# Shaping a minibinder against METTL21A

Our target is bovine METTL21A, a protein N-lysine methyltransferase. The site we are looking at combines an aromatic and aliphatic surface with a cluster of charged side chains and a helical stretch near the N-terminus.

Here is the target sequence: MALVPYTETAEMGLQRFHKPLATFSFANHTIQIRQDWKQLGVAAVVWDAAVVLATYLEMGTVELRGCSAVELGAGTGLVGIVAALLGAHVTITDRKVALEFLKSNVQANLPPHIQPKAVVKELTWGQNLGRFSPGEFDLILGADIIYLEETFTDLLQTLEHLCSNHSVVLLACRIRYERDYNFLAMLERQFTVSKVHYDSEKDVHIYKAQRRCLREDL

And here is our starting minibinder, 66 residues in three helices: GKERLEELFANLDEEDIIFAAMIIAFAYKKGKPDYSILKGMSEEDREKILELAEALIEFLEFEEEQ

This is the structural model for those sequences.
Amino acid sequence: MALVPYTETAEMGLQRFHKPLATFSFANHTIQIRQDWKQLGVAAVVWDAAVVLATYLEMGTVELRGCSAVELGAGTGLVGIVAALLGAHVTITDRKVALEFLKSNVQANLPPHIQPKAVVKELTWGQNLGRFSPGEFDLILGADIIYLEETFTDLLQTLEHLCSNHSVVLLACRIRYERDYNFLAMLERQFTVSKVHYDSEKDVHIYKAQRRCLREDL
Amino acid sequence: GKERLEELFANLDEEDIIFAAMIIAFAYKKGKPDYSILKGMSEEDREKILELAEALIEFLEFEEEQ
Repeated sequence: MALVPYTETAEMGLQRFHKPLATFSFANHTIQIRQDWKQLGVAAVVWDAAVVLATYLEMGTVELRGCSAVELGAGTGLVGIVAALLGAHVTITDRKVALEFLKSNVQANLPPHIQPKAVVKELTWGQNLGRFSPGEFDLILGADIIYLEETFTDLLQTLEHLCSNHSVVLLACRIRYERDYNFLAMLERQFTVSKVHYDSEKDVHIYKAQRRCLREDL
Repeated sequence: GKERLEELFANLDEEDIIFAAMIIAFAYKKGKPDYSILKGMSEEDREKILELAEALIEFLEFEEEQ
């Protein structure tokens, strides 16, 4: 029986965040994501929700070829990169402070013929939404974006602005605290919400949301 | 320091704790402490997050002095 040394266990946990490059295999591509948590904190680390969402997109349950997609709170860009490799036209968004880091990961991981399918833009939830046409996107993606209760109203306003009646929202998150259930309840007031996937090893759920259909003739 | 951070990570396997601690540590590092991510969390998790955030702050300050 082999003992796992304390130092090796600590370095593996800490090394997860210290690795300058996190390597993934998606869509028959090797993707190398730069991480730099000391410079940009959580926005410069790949979190499990992003990996689970990227895996879900790769499963082919959602057709991405010809799809117009936006990623909210993209962080390192893994999900948006995978969506582009799978054939979507993707707008990959975060706050201004994260954009240069995000652009570098996107540019480094997309072949030249795919790069026109991905554009990186600033989007702060609830602000300057007129830069985006309502219903512009078929698919709205978010991984680990439900963690600050004070942002929930702005996030919902953003989703309501971006979605048409045919848009699909996919949110990958852990549900652990009462506030997480509260967000789902807020979302359900305006959207039909269902759980479409669960990764038991990472404890990550994927929720699908679509605007409730209203009959104007009634 | 680094030794304290490594010790805390040795027994930590919950991303939510690490994520929240990084949020707090970076808000502190920017001179604008913000603990709002703790709202709605259990007392046990708040204690874990704050302990880790303190260790992250100490580690980041040590790295700056190098």

Every structure and binding outcome we discuss is a computational estimate, and none has been measured.

At the outset, the binder's second helix lays Ile18, Phe19, Met22, Ile23 and Phe26 across a surface that includes target Trp37, Val42, Trp47 and Tyr147. Binder Glu14, Glu15 and Asp16 pair with target arginines, while the first and third helices add contacts of their own. Each round mutates the best design so far, which we call the reference, and is judged against it.

## The second helix and its neighbours

We begin with Glu15Asp. Put simply, the binder is predicted to hold the target about as tightly as before. The shorter acid keeps the salt bridge to target Arg16, the packing against Trp47 and the hydrogen bond to the Asp48 backbone. It also remains near the like charges of target Asp48 and Asp144. Next door, binder Asp16 loses its bridge to target Arg174 at no evident cost. We keep Glu15.

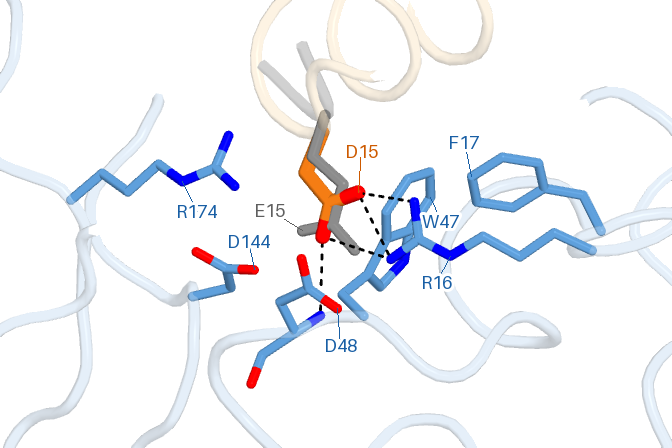
Glu15Asp, with the old side chain in gray, the new one in orange, and target residues including Arg16, Trp47 and Asp48 in blue. Only one of the repeated predictions is pictured each time, with dashes for its possible hydrogen bonds; the discussion ignores those that don't recur across predictions.

Next we assess Leu60Met, in the third helix, and the modelled binder performs like the reference. Leucine rests against target Lys38, whereas methionine meets target Trp37, and binder Phe26 lets go of both. This looks like an even exchange of packing, and Leu60 stays.

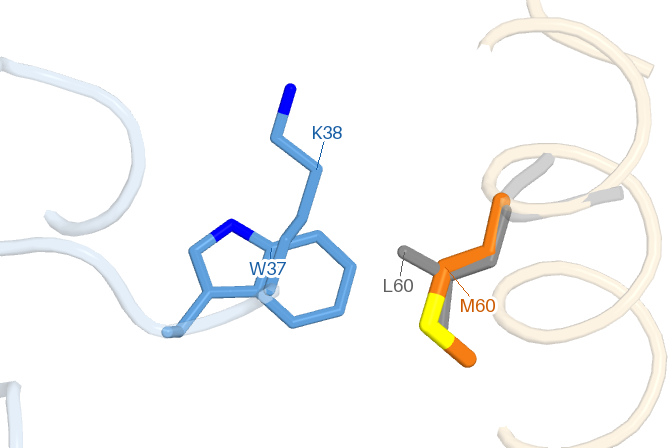
Leu60Met beside target Trp37 and Lys38.

For Phe19Gly, predicted binding strength seems level with the reference. The ring sits against target Val42, Trp47 and Tyr147, while glycine only grazes the first two. New contacts elsewhere, including a salt bridge from binder Asp13 to target Arg16, may compensate. We keep Phe19, but notice that a well-packed residue need not be indispensable.

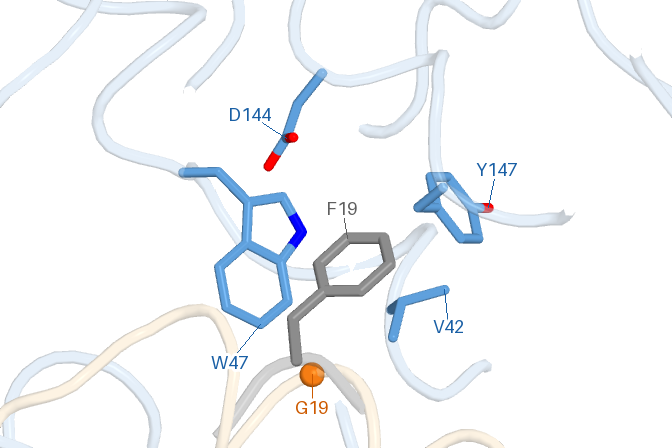
Phe19Gly with target Val42, Trp47, Asp144 and Tyr147.

When we apply Phe9Leu, in the first helix, contact with the target is expected to strengthen slightly. Both side chains lean on target Leu14, so the contacts do not explain the gain. This variant becomes our reference.

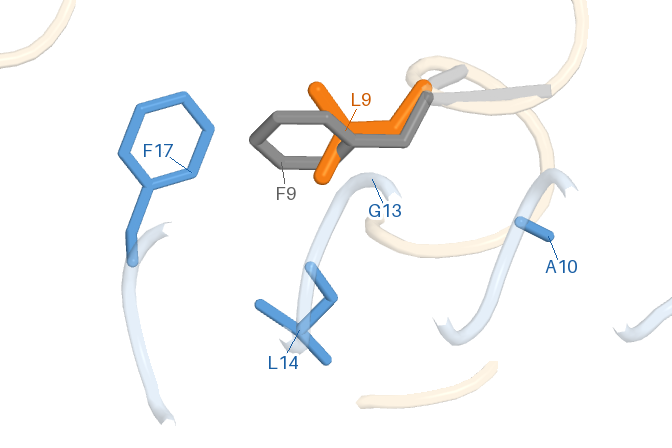
Phe9Leu near target Ala10, Gly13, Leu14 and Phe17.

## The arginine cluster and the loops

Now take Asp16Gln, which is expected to weaken the complex greatly. Aspartate forms a salt bridge with target Arg174. Neutral glutamine instead hydrogen-bonds to target Arg176 and Tyr177, the binder shifts, and the neighbouring acids lose or exchange partners. Since that same Arg174 bridge disappears harmlessly with Glu15Asp, what probably matters is having a negative charge at this spot among the arginines, more than any single pairing. Asp16 stays.

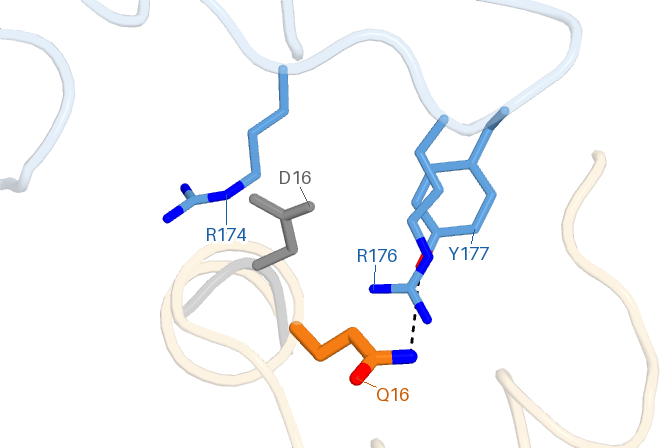
Asp16Gln with target Arg174, Arg176 and Tyr177.

In the Glu14Asp/Ile37Val variant, predicted recognition of the target is slightly improved. Each loop residue becomes shorter and keeps its role. Binder Asp14 still pairs with target Arg176, and binder Val37 still touches target Leu148 and makes a backbone hydrogen bond to Arg179. A new hydrogen bond joins the backbones of binder Gly40 and target Glu178. We cannot divide the credit between the mutations, and both go forward.

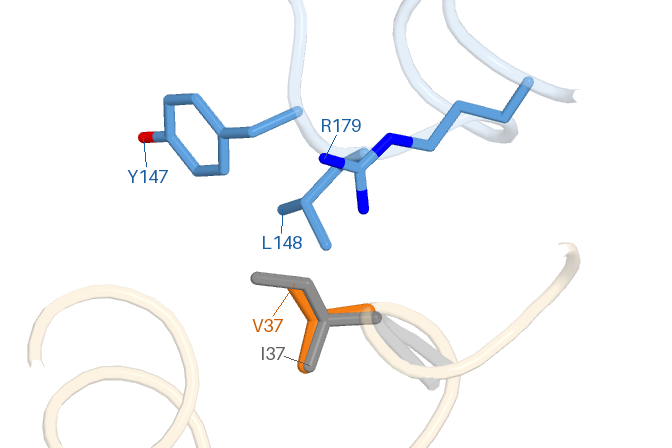
Ile37Val near target Tyr147, Leu148 and Arg179.

Put simply, Ile17Arg/Lys29Glu makes the modelled binder stick less tightly. Position 17 hardly reaches the target in either form, although arginine brings a positive charge toward target Arg176. Binder Lys29 donates a hydrogen bond to the backbone of target Lys38, whereas glutamate finds no lasting partner. Binder Asp16 also loses a salt bridge to target Arg176. Either mutation could be responsible, and we take neither.

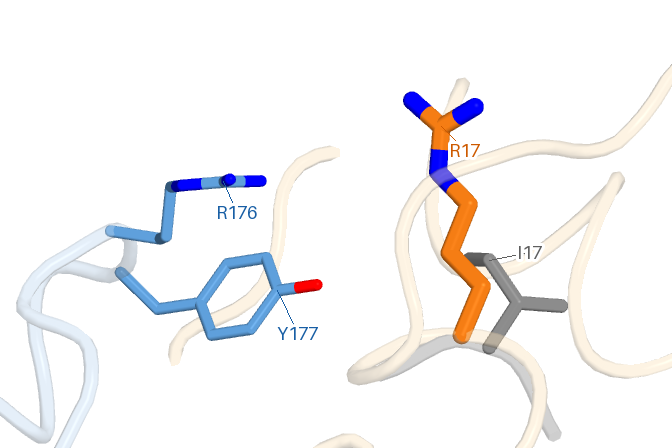
Ile17Arg beside target Arg176 and Tyr177.

We then assess Asp34Phe, and the binder is predicted to perform much like the reference. Aspartate lies near target Glu150, so replacing it should relieve some repulsion. But phenylalanine settles against nothing on the target, and binder Val37 loses touch with target Leu148, which may offset any relief. Asp34 remains.

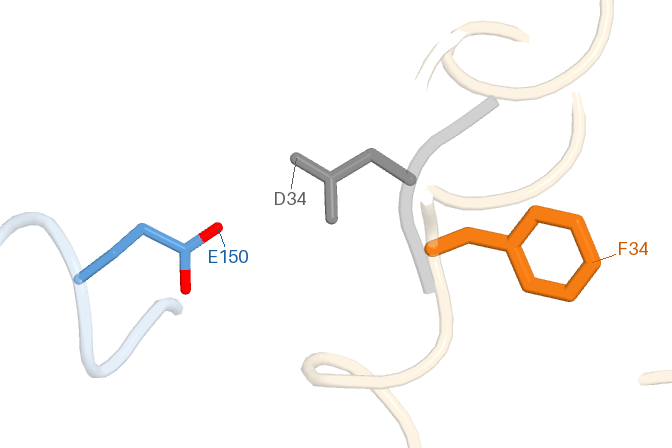
Asp34Phe with target Glu150.

For Leu9Asp/Glu15Val, computed binding strength seems about equal to that of the reference. Binder Asp9 still touches target Leu14, adds Met12, and hydrogen-bonds to the backbone at Gly13 and Leu14. Binder Val15 stays against target Trp47 and gives up salt bridges to Arg16 and Arg174, but also escapes the like charges of Asp48 and Asp144. Gains and losses may cancel, within one position or between the two. The reference is unchanged.

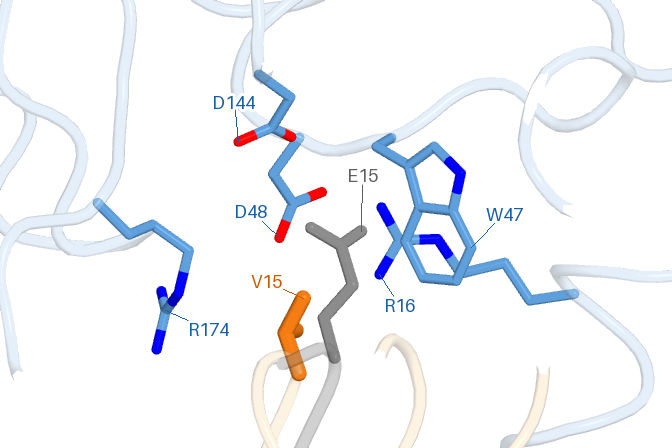
Glu15Val among target Arg16, Trp47, Asp48, Asp144 and Arg174.

## The aromatic face of the second helix

When we apply Phe26Asn, contact with the target is predicted to weaken sharply. The phenyl ring lies along the target stretch from Trp37 to Gly41. Small, polar asparagine makes no stable contact, and the binder adopts a different placement altogether. We can infer that the ring helps locate the helix on the target, and we retain it.

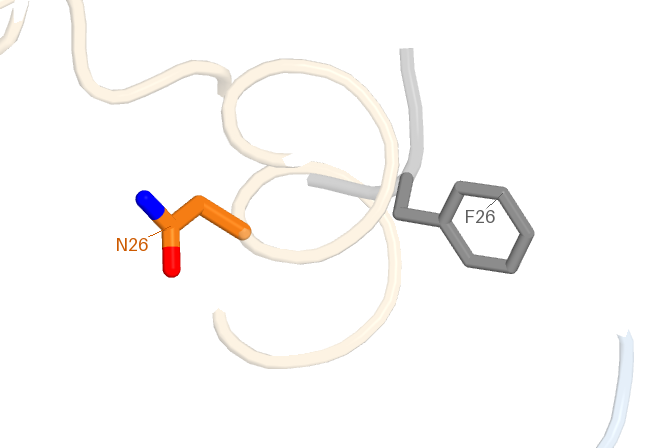
Phe26Asn, with the old binder laid onto the new pose and no target residue close enough to draw.

Now consider Phe19Trp, which is expected to leave the complex about as stable as it is. The larger ring keeps target Val42, Trp47 and Tyr147 and also reaches Asp144. With glycine and tryptophan each matching phenylalanine, this position appears remarkably tolerant of size. We stay with Phe19.

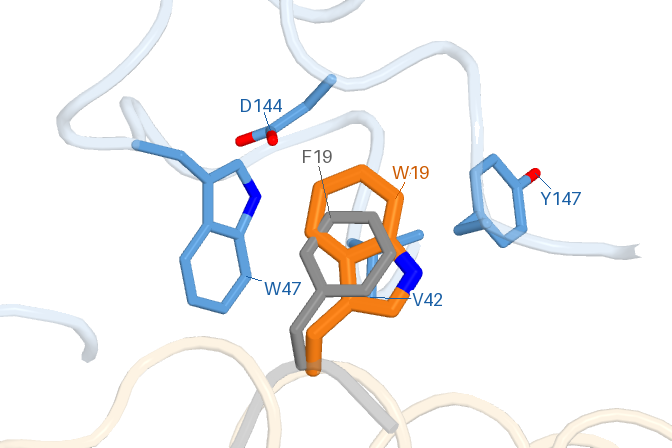
Phe19Trp against target Val42, Trp47, Asp144 and Tyr147.

## The first and third helices

In the Glu6Leu variant, modelled recognition of the target improves over the reference. Glutamate touches target Leu14, and leucine covers both Leu14 and target Ala10. Nearby, binder Lys2 gains a salt bridge to target Glu11, and the binder's own Ala10 meets target Tyr6. An uncharged, nonpolar side chain plausibly suits this patch, where aliphatic groups sit beside an acid. Leu6 joins the reference.

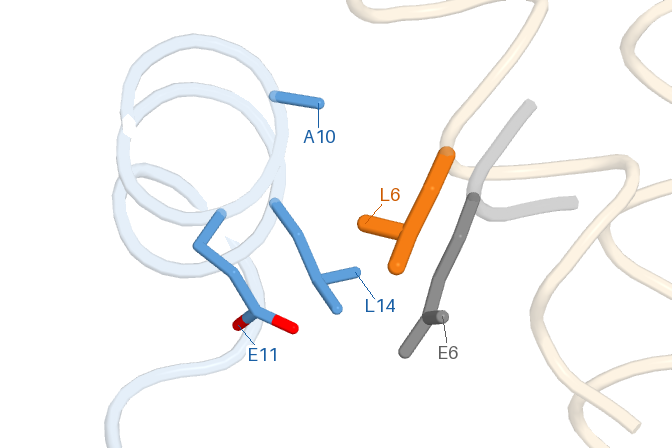
Glu6Leu beside target Ala10, Glu11 and Leu14.

Our next mutation is Asp45Leu, and in simple terms the binder is predicted to stick much as before. Aspartate makes a salt bridge to target Arg176 and a hydrogen bond to Tyr177, while leucine keeps only the packing against Tyr177. Other binder acids also serve Arg176, which may make this one dispensable. We leave Asp45 in place.

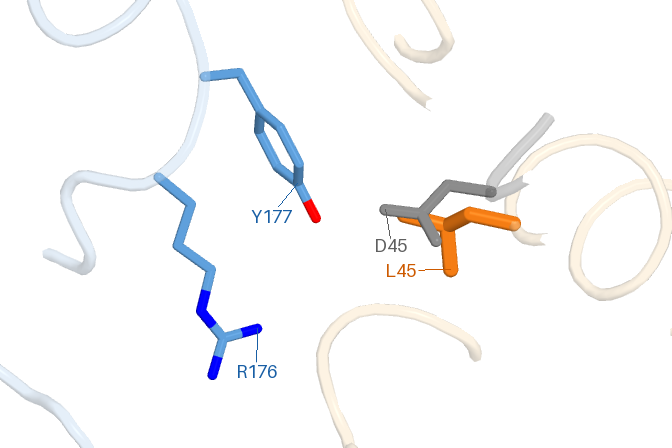
Asp45Leu with target Arg176 and Tyr177.

Assessing Ala10Lys, we find computed performance on a par with the reference. Alanine touches target Tyr6, whereas lysine lies against target Glu8 and Leu14. Meanwhile, binder Lys2 loses its salt bridge and binder Leu6 its packing, so the first helix seems to trade one set of contacts for another. The alanine stays.

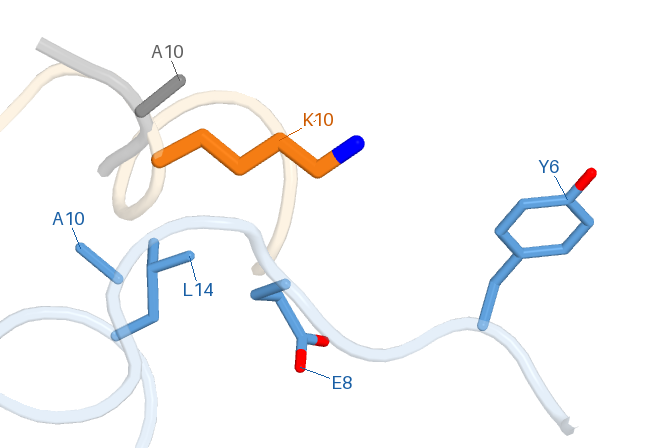
Ala10Lys near target Tyr6, Glu8, Ala10 and Leu14.

## The surface around target Trp37

This round returns to Phe26Asn, now with Leu6 present, and predicted binding strength is far lower than for the reference. Here the ring rests on target Gln39, Leu40 and Gly41. Asparagine again finds no firm hold, and the binder shifts. Seeing this in both backgrounds supports the idea of Phe26 as an anchor, and we keep it.

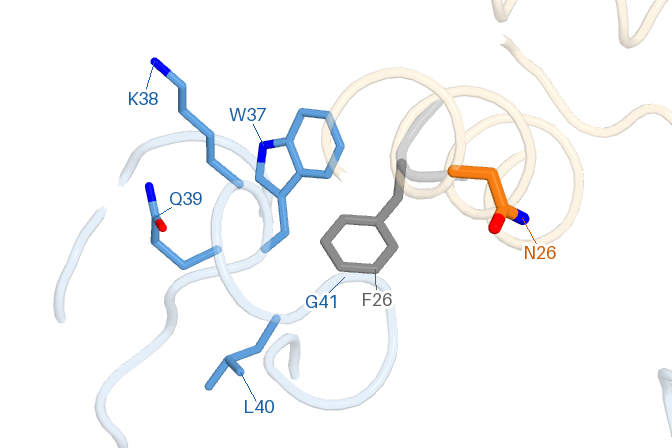
Phe26Asn with the target stretch from Trp37 to Gly41.

When Met22Gly is applied, the modelled hold on the target weakens. Methionine nestles among target Phe17, Trp37, Gly41, Val42, Val45 and Trp47. Glycine offers only a backbone hydrogen bond to Trp37. Emptying this nonpolar hollow is the likely cost, although glycine may also loosen the helix. Met22 is retained.

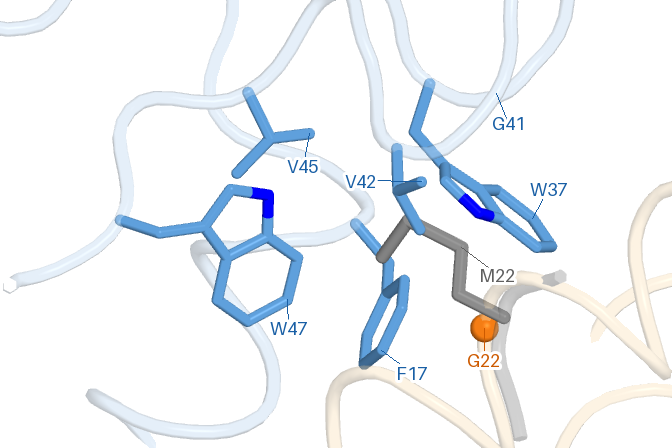
Met22Gly amid target Phe17, Trp37, Val42, Val45 and Trp47.

Now note Leu56Met, which is expected to leave the strength of the complex essentially unchanged. Leucine touches target Phe17 and Trp37, and methionine keeps Trp37 alone, while the first helix rearranges its contacts. Either nonpolar side chain seems adequate, and we keep Leu56.

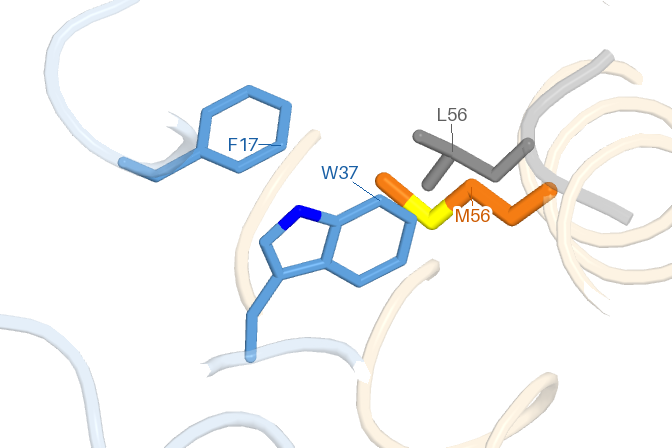
Leu56Met beside target Phe17 and Trp37.

## The interface as a whole

Our best design carries Glu6Leu/Phe9Leu/Glu14Asp/Ile37Val, and it is predicted to bind far better than the starting binder, with a confidently modelled interface.

Here is its sequence: GKERLLELLANLDDEDIIFAAMIIAFAYKKGKPDYSVLKGMSEEDREKILELAEALIEFLEFEEEQ

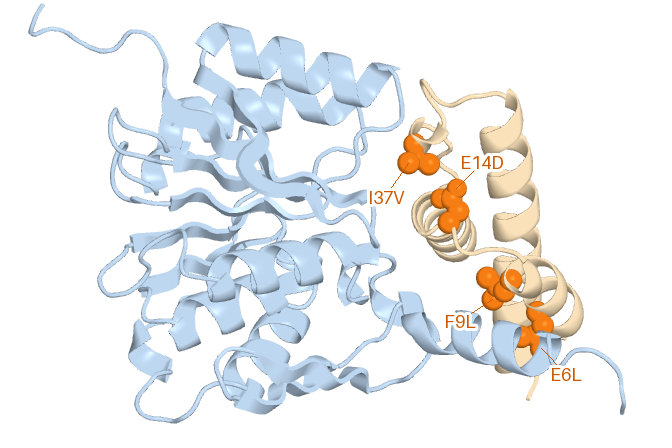
The whole final complex, with the target pale blue, the binder pale orange and the side chains that differ from the start as orange spheres.

So what does this target want from a binder? The predictions favor a second helix with bulky nonpolar side chains at two positions: Met22 in the hollow lined by target Trp37 and Trp47, and Phe26 along target Gln39 to Gly41. They also favor a negative charge at binder position 16, facing target Arg174 and Arg176.

Around that core, the predicted gains come from leucines at binder positions 6 and 9, against target Leu14, and from binder Asp14 and Val37 taken together. Binder positions 10, 15, 19, 34, 45, 56 and 60 tolerate the replacements we have seen, so a side chain's contacts alone are a poor guide to its importance.

The predictions argue against swapping Asp16 for a neutral amide, stripping away the Met22 side chain, putting a small polar residue in place of Phe26, or combining Arg17 with Glu29. They favor keeping the binder's nonpolar anchors and its key acid, and refining the fit around them.